Scientist: An arginine sits among the greasy side chains on the strands of our target, a bacterial methyltransferase type 11 domain-containing protein, and I have a minibinder designed against that surface.

Target: MNAETTWVDAGCGNNIMVEGFGGKNKYAVGVDVETPEQTTAPFVKADLKKLPFEDNSADLVTLRFVVEHLPSISEDFADIVRVLKKGGEVVVLTTNLRCPFIFTARLIPFAIKNTLIQKLFKVSDDDVFKTYHQLNSPAQFQRGIDGLKLKQLIFISDLNSTRKPVFLLFLAWHILTMPKFLHSFRMNILGVYEKT

Starting binder: MSERERRKKLVERFNKKNNKYEKELLEEIKKSKPISEAAKDVAIFWADDQLSFRQKLAYQFGLIDKETLDKEIEDSIEDLIRELQ

Structure prediction before any mutation:
Amino acid sequence: MNAETTWVDAGCGNNIMVEGFGGKNKYAVGVDVETPEQTTAPFVKADLKKLPFEDNSADLVTLRFVVEHLPSISEDFADIVRVLKKGGEVVVLTTNLRCPFIFTARLIPFAIKNTLIQKLFKVSDDDVFKTYHQLNSPAQFQRGIDGLKLKQLIFISDLNSTRKPVFLLFLAWHILTMPKFLHSFRMNILGVYEKT
Amino acid sequence: MSERERRKKLVERFNKKNNKYEKELLEEIKKSKPISEAAKDVAIFWADDQLSFRQKLAYQFGLIDKETLDKEIEDSIEDLIRELQ
């Protein structure tokens, strides 16, 4: 990433990505519907459906654990496609429904799931949002998004839990899914799309 | 052999397995020719963040405390950001 890269971190939360990487970019900005409690990096409060940027202005848009909360991918990505330059890229990191832990979590009612997420992952109420899983499987990524071409699809384990039983369970799953043909059952999907 | 030494050896064995996997994944991302260097940098950072468990594994087996874990994770993130810039 260099000083000429125009980068939007969409759904940035506490703006950690832009604070970490954005110092050398000519333009780097975090976007979220909620203002972070504290950030020193560029930030704009906005809805993904109405990004406050001109057409064809961004080289890169990133979505880190955002797409699972989007109720309609076609509507929510339309404005992202608008702001991207031709040949610009969207990088997505999200949860994978082929992973048993993600699939079974989807079946639990939202109110109960919020409590379980707080206990299992030590996250605050503010960090738990309703999920729709509209772009959360290999098949959904391959089906595609209008105006974008899928360029890369990578499956990544998640070992971030600080609770020992959960960590050991995720570690066991990580070890079990080490063979390449089982990679698509890993907890997370990293996908890269390019604007055509 | 003490319990702490046994835990340390167990952690080292798991780290050896994961080091190979992490290296292979990061090489896959770095060698991807269809995506830009900017997209690769983000992908490498996210992959490393999701897989950087060496300090977490040491914490889970009681070899370091929570304060040490938080400091080492912060330092690792700062080092990775510097390396990618």

Colleague: That is the target's R64, which forms a salt bridge with binder D49. Every structure and outcome here is a computational prediction, not a measurement. We compare each mutant with the template, the best design so far.

Scientist: Tell me what K17→M + Q60→V does to predicted affinity.

Colleague: Leaves it about unchanged, so the template stays. On the binder's first helix, methionine settles against target I175 and M178. On the third, valine keeps contact with target K164 and F167 but loses glutamine's hydrogen bonds. Gain and loss may cancel.

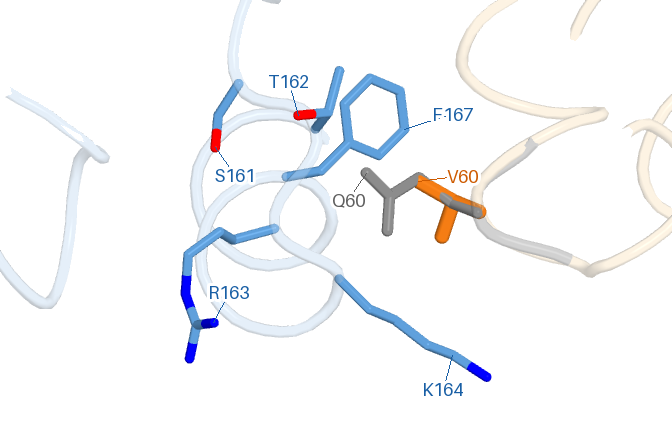
Q60→V beside target T162, K164 and F167, with the old side chain gray, the new one orange and target residues blue. Here and below, any dashes link polar atoms that lie close in one sampled model; the text follows the consensus of the predictions, so the two can differ.

Scientist: True or false: P34→S + Q60→Y would boost predicted affinity.

Colleague: True, and this mutant becomes the template. Serine, in a binder loop, adds hydrogen bonds to target Q152 and the K151 backbone that proline could not donate. Tyrosine lies against target K164 and F167 while keeping a hydrogen bond to the T162 backbone. Either edit could be responsible.

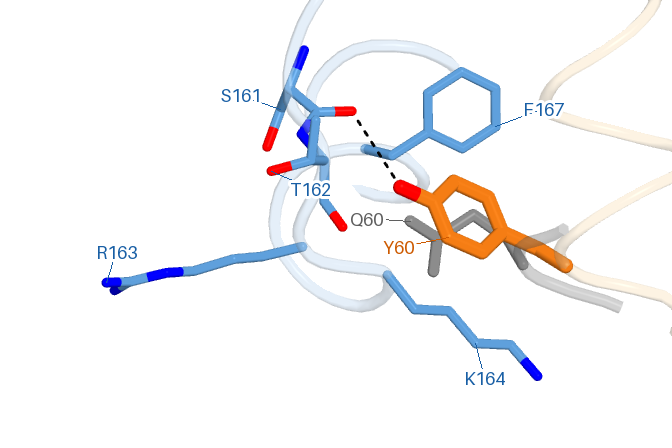
Q60→Y with target T162, K164 and F167.

Scientist: Does F14→L + A38→L show enhanced affinity over the template?

Colleague: No, it is predicted to be greatly diminished. Binder F14 rests on target L171 and I175, and the smaller leucine loses that hold. At 38, on the second helix, leucine reaches beyond target M1 to T5 and L60, but those additions evidently don't compensate and might crowd the site.

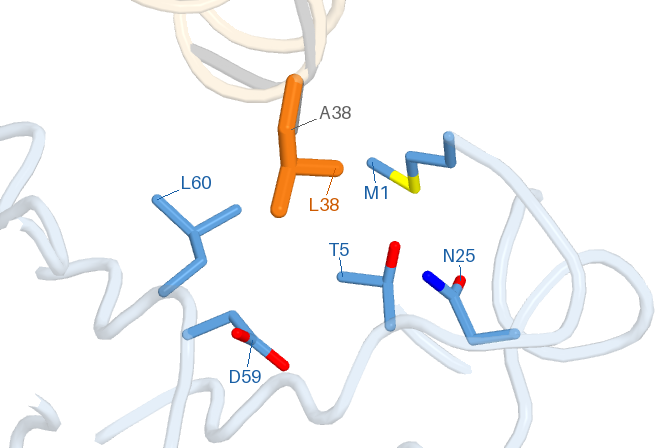
A38→L near target M1, T5 and L60.

Scientist: Does L51→T + L57→M bind more tightly or more loosely?

Colleague: Neither; it is expected to bind about as well, and we keep the template. Threonine touches target S157 just as leucine does. Methionine, on the third helix, makes fuller contact with target F167 and L171, which leucine only grazes, yet the pair brings no clear gain.

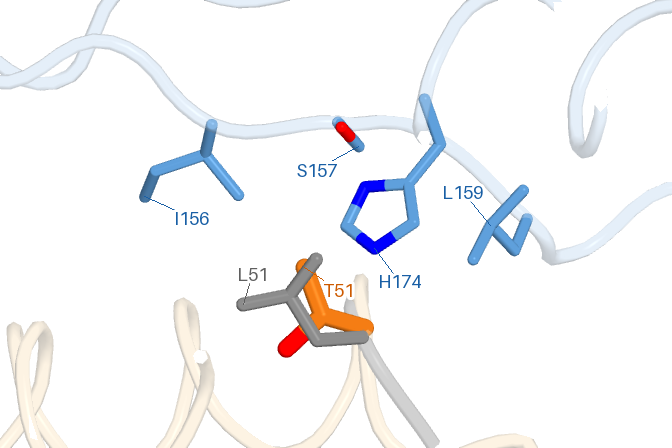
L51→T near target I156, S157 and L159.

Scientist: Up, down or flat: how does W46→M + L57→M affect binding?

Colleague: Up, by prediction, and both edits carry forward. Binder position 46 faces a pocket of target M17, T62, R64, V91, L93 and L190. Methionine keeps those tryptophan contacts, giving up only V92, and its flexible chain may fit more easily. M57 again meets target F167 and L171. Its previous pairing was level, which points toward M46 without isolating it.

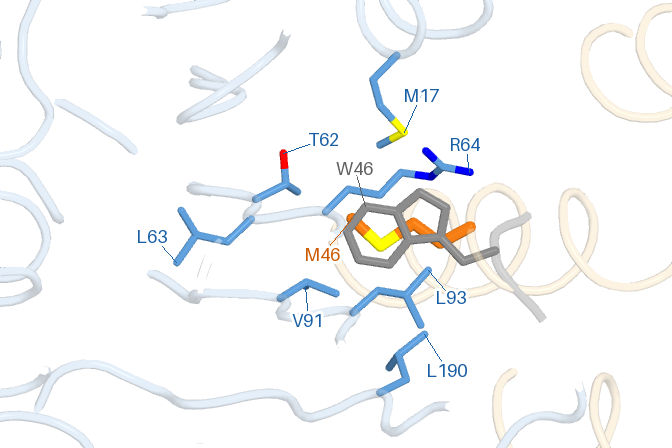
W46→M among target M17, T62, R64, V91, L93 and L190.

Scientist: What does M46→I + S52→G do to affinity?

Colleague: Lowers it, in the prediction. Isoleucine is shorter and branches near the backbone, and it no longer reaches target T62, R64 or V91, so the pocket is probably underfilled. Glycine only brushes target L159 and may loosen its binder loop.

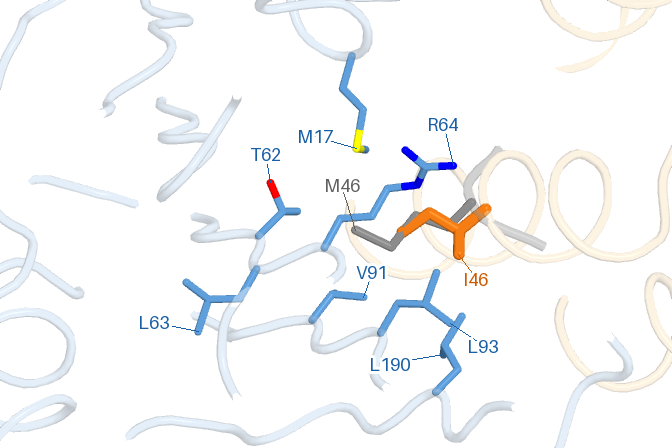
M46→I with target T62, R64, V91 and L93.

Scientist: True or false: A39→P + D41→L would boost affinity.

Colleague: False; predicted affinity falls sharply, and the binder has no reliable placement, so new contacts can't be read. In the template, A39 skims target V91 and V192, while D41 hydrogen-bonds to the target's M1 backbone. Leucine cannot make that side-chain bond, and proline could distort the second helix.

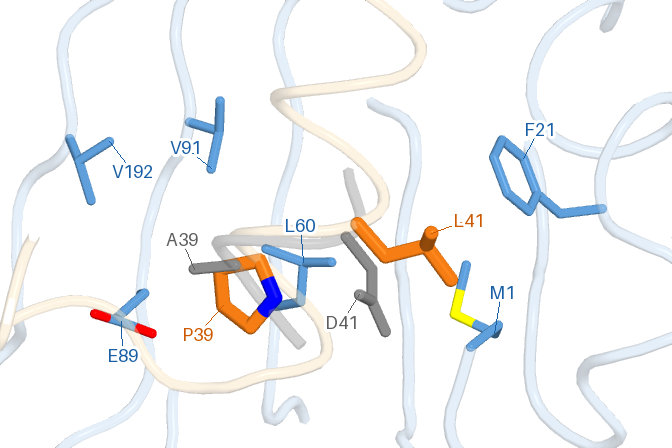
A39→P + D41→L near target M1, E89, V91 and V192.

Scientist: Is affinity enhanced with K56→F + M57→N?

Colleague: No, the computed affinity is diminished. Binder K56 hydrogen-bonds to target N160 and the L159 backbone and leans on F167; phenylalanine trades all that for contact with T162. Asparagine picks up a bond to the L159 backbone but loses target L171. Swapping the polar and greasy roles seems a poor match here.

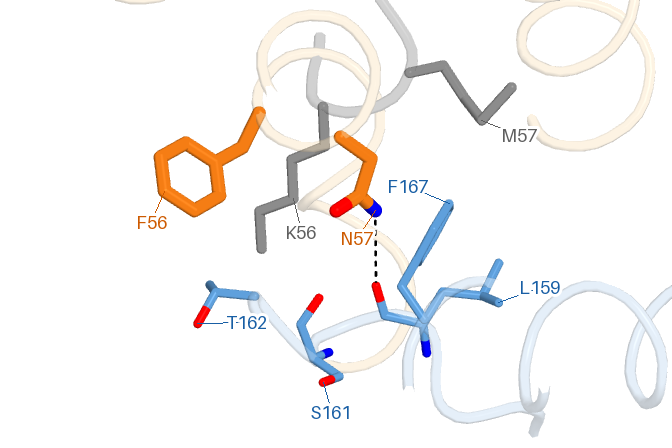
K56→F + M57→N near target L159, T162 and F167, with the old binder laid onto the new pose.

Scientist: Tighter or looser with F14→Y + S32→A?

Colleague: Looser, as modelled. Tyrosine hardly reaches target I175, where phenylalanine sits snugly; like leucine earlier, it may fit this hydrophobic spot less well. Alanine also removes the hydroxyl through which the binder's loop residue S32 bonds to target Q152.

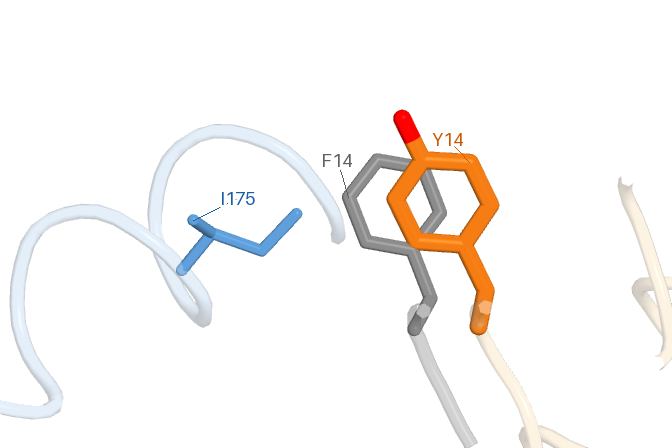
F14→Y beside target I175.

Scientist: Up, down or flat for Y21→F + L84→M?

Colleague: Down, in the model. Binder Y21 hydrogen-bonds to the target's S157 backbone and lies against H174 and R186. Without the hydroxyl, the ring contacts target M178 instead, and binder F53 loses target L171 and H174. Methionine at 84 keeps leucine's contact with target F21, so the lost hydroxyl is the likelier cause.

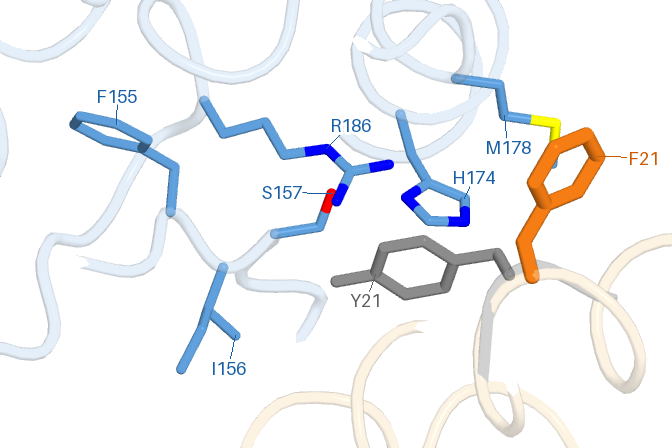
Y21→F with target S157, H174, M178 and R186.

Scientist: Tell me what L25→E + I35→P + A43→I does to affinity.

Colleague: Lowers it drastically by prediction, leaving no trustworthy bound arrangement. In the template, L25 lies near target I154 and I156, I35 touches Q152 and V192, and A43 meets L190. A charge by a greasy strand, a stiffened loop or extra bulk could each be the trouble.

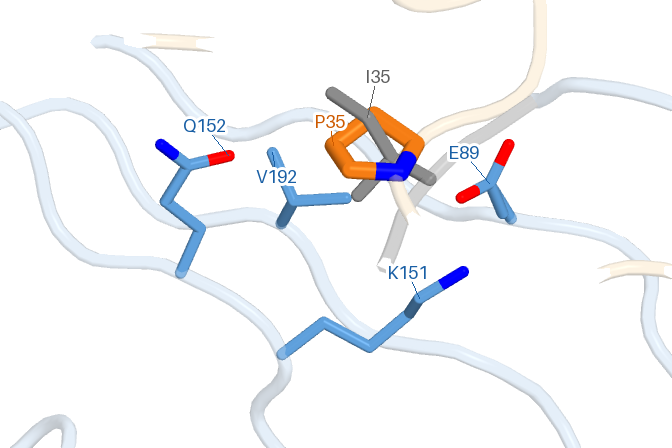
I35→P near target E89, Q152 and V192.

Scientist: True or false: N15→V + V42→I + D48→N would boost affinity.

Colleague: True, predicted affinity rises, and all three edits enter the template. Binder V42 touches target L60 and T62, whereas the longer isoleucine nestles among target M1, W7, M17, F21 and V91. Filling that hydrophobic hollow is the plausible reason. Positions 15 and 48 make no lasting target contact before or after, though they could act indirectly.

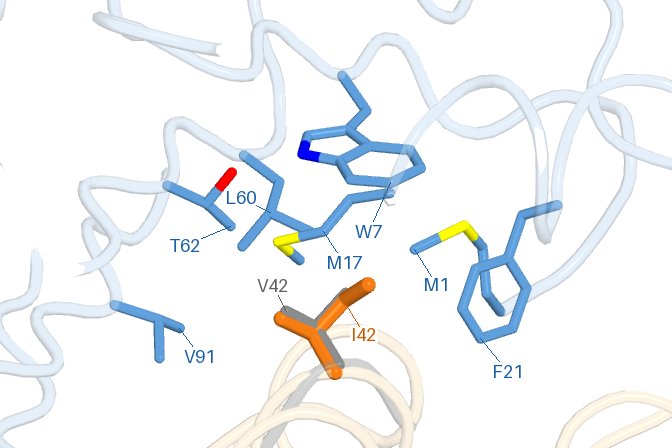
V42→I among target M1, W7, M17, F21 and V91.

Scientist: Does I35→L + Y60→H show enhanced affinity?

Colleague: No, it is expected to be diminished. Leucine retains target V192 and adds Q152. Histidine keeps tyrosine's hydrogen bonds, now to the target's S161 backbone and K164, and still meets F167. But it touches T162 instead of lying along R163 and K164, so the smaller ring may cover too little.

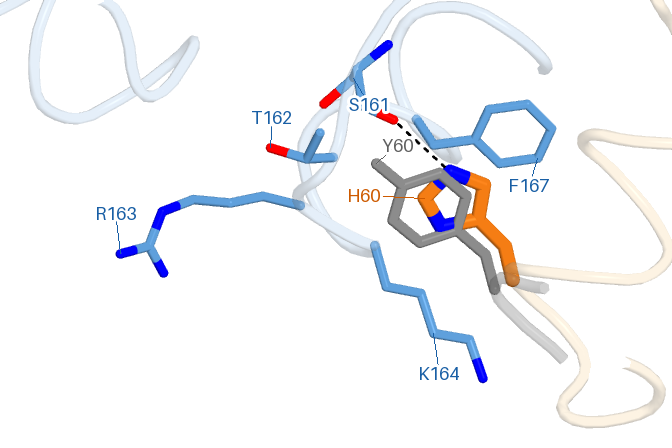
Y60→H with target S161, R163, K164 and F167.

Scientist: Does K33→E + M57→L bind more tightly or more loosely?

Colleague: More loosely, the prediction says. Neither residue at binder loop position 33 holds the target, and leucine touches target F167 and L171 as methionine does. Binder A47 loses target I156, but the contacts don't really explain the drop.

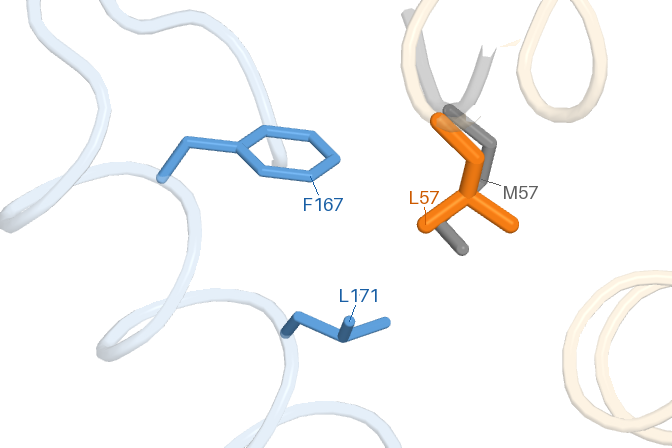
M57→L beside target F167 and L171.

Scientist: Up, down or flat for Q50→E + Y60→L?

Colleague: Down, as computed. Binder Q50 sits against target F65 and L93 and hydrogen-bonds to N160 and the L159 backbone. Glutamate retains only a glancing touch on D158 and L159, perhaps repelled by that target aspartate. Leucine contacts target F167 and L168 but loses the hydrogen bonds seen with tyrosine.

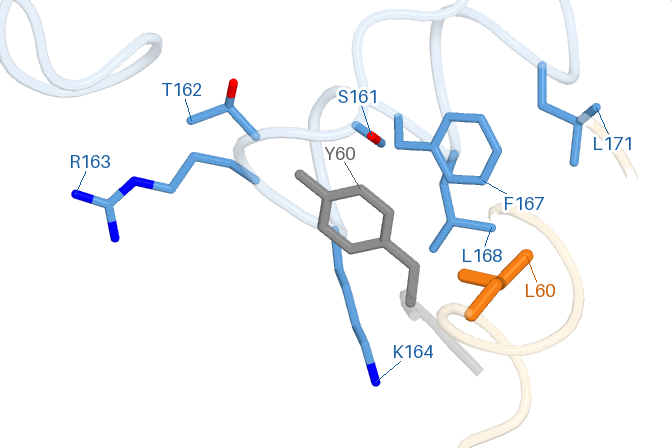
Y60→L with target S161, K164, F167 and L168.

Scientist: And what does N18→S + Y60→L do to affinity?

Colleague: Lowers it greatly, by prediction. Binder N18 hydrogen-bonds to target H174, and serine appears too short to reach. Leucine touches target T162, K164 and F167, again without hydrogen bonds. The steeper fall suggests N18 matters, although neither edit appears alone.

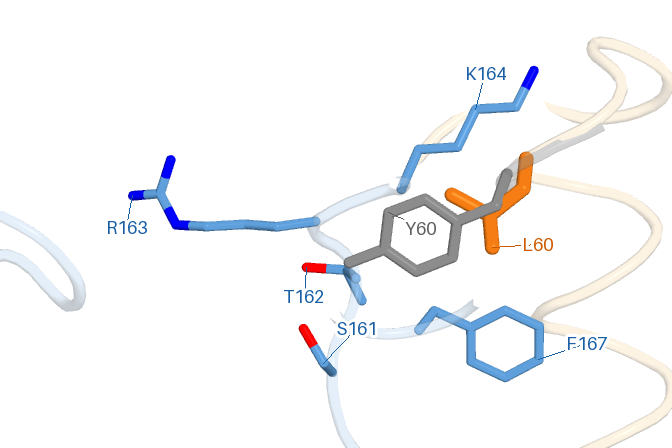
Y60→L near target T162, K164 and F167.

Scientist: True or false: I29→Y + Y60→K would boost affinity.

Colleague: False; predicted affinity goes far down. Tyrosine at 29, on the first helix, still meets target I154 but brings much more bulk. Lysine keeps the bond to the target's S161 backbone and the F167 contact, yet loses R163 and K164, whose positive charges may repel it.

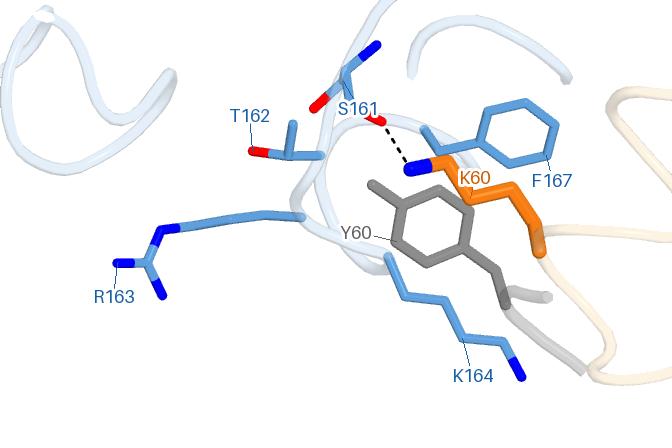
Y60→K with target S161, R163, K164 and F167.

Scientist: Which design comes out best overall?

Colleague: The template carrying N15→V + P34→S + V42→I + W46→M + D48→N + L57→M + Q60→Y. It is predicted to bind far better than the start, with a confidently modelled interface.

Final binder: MSERERRKKLVERFVKKNNKYEKELLEEIKKSKSISEAAKDIAIFMANDQLSFRQKMAYYFGLIDKETLDKEIEDSIEDLIRELQ

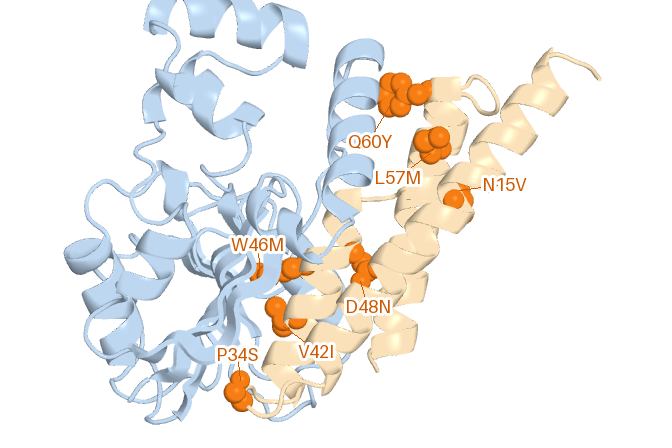
The whole final complex, with the target pale blue, the binder pale orange and side chains that differ from the start as orange spheres.

Scientist: So what does this target want from a binder?

Colleague: The predictions favor well-fitted hydrophobic side chains on the binder's second helix: isoleucine at 42 for the hollow by target W7 and F21, and methionine at 46 for the pocket by V91 and L93. The target's helix bearing F167, L171 and I175 suits binder F14, F53 and M57, with a large, uncharged ring at 60, tyrosine doing best.

Around that core, they favor polar partners: binder N18 for target H174, Y21 for the S157 backbone, S32 and S34 for Q152 and K151, D41 for the M1 backbone, D49 for R64, and Q50 and K56 for N160.

Since the edits come in groups, the warnings are inferences. The predictions argue against stripping those hydrogen bonds, replacing F14, shortening M46, putting proline at 35 or 39, and placing like charges together, as with glutamate at 50 or lysine at 60.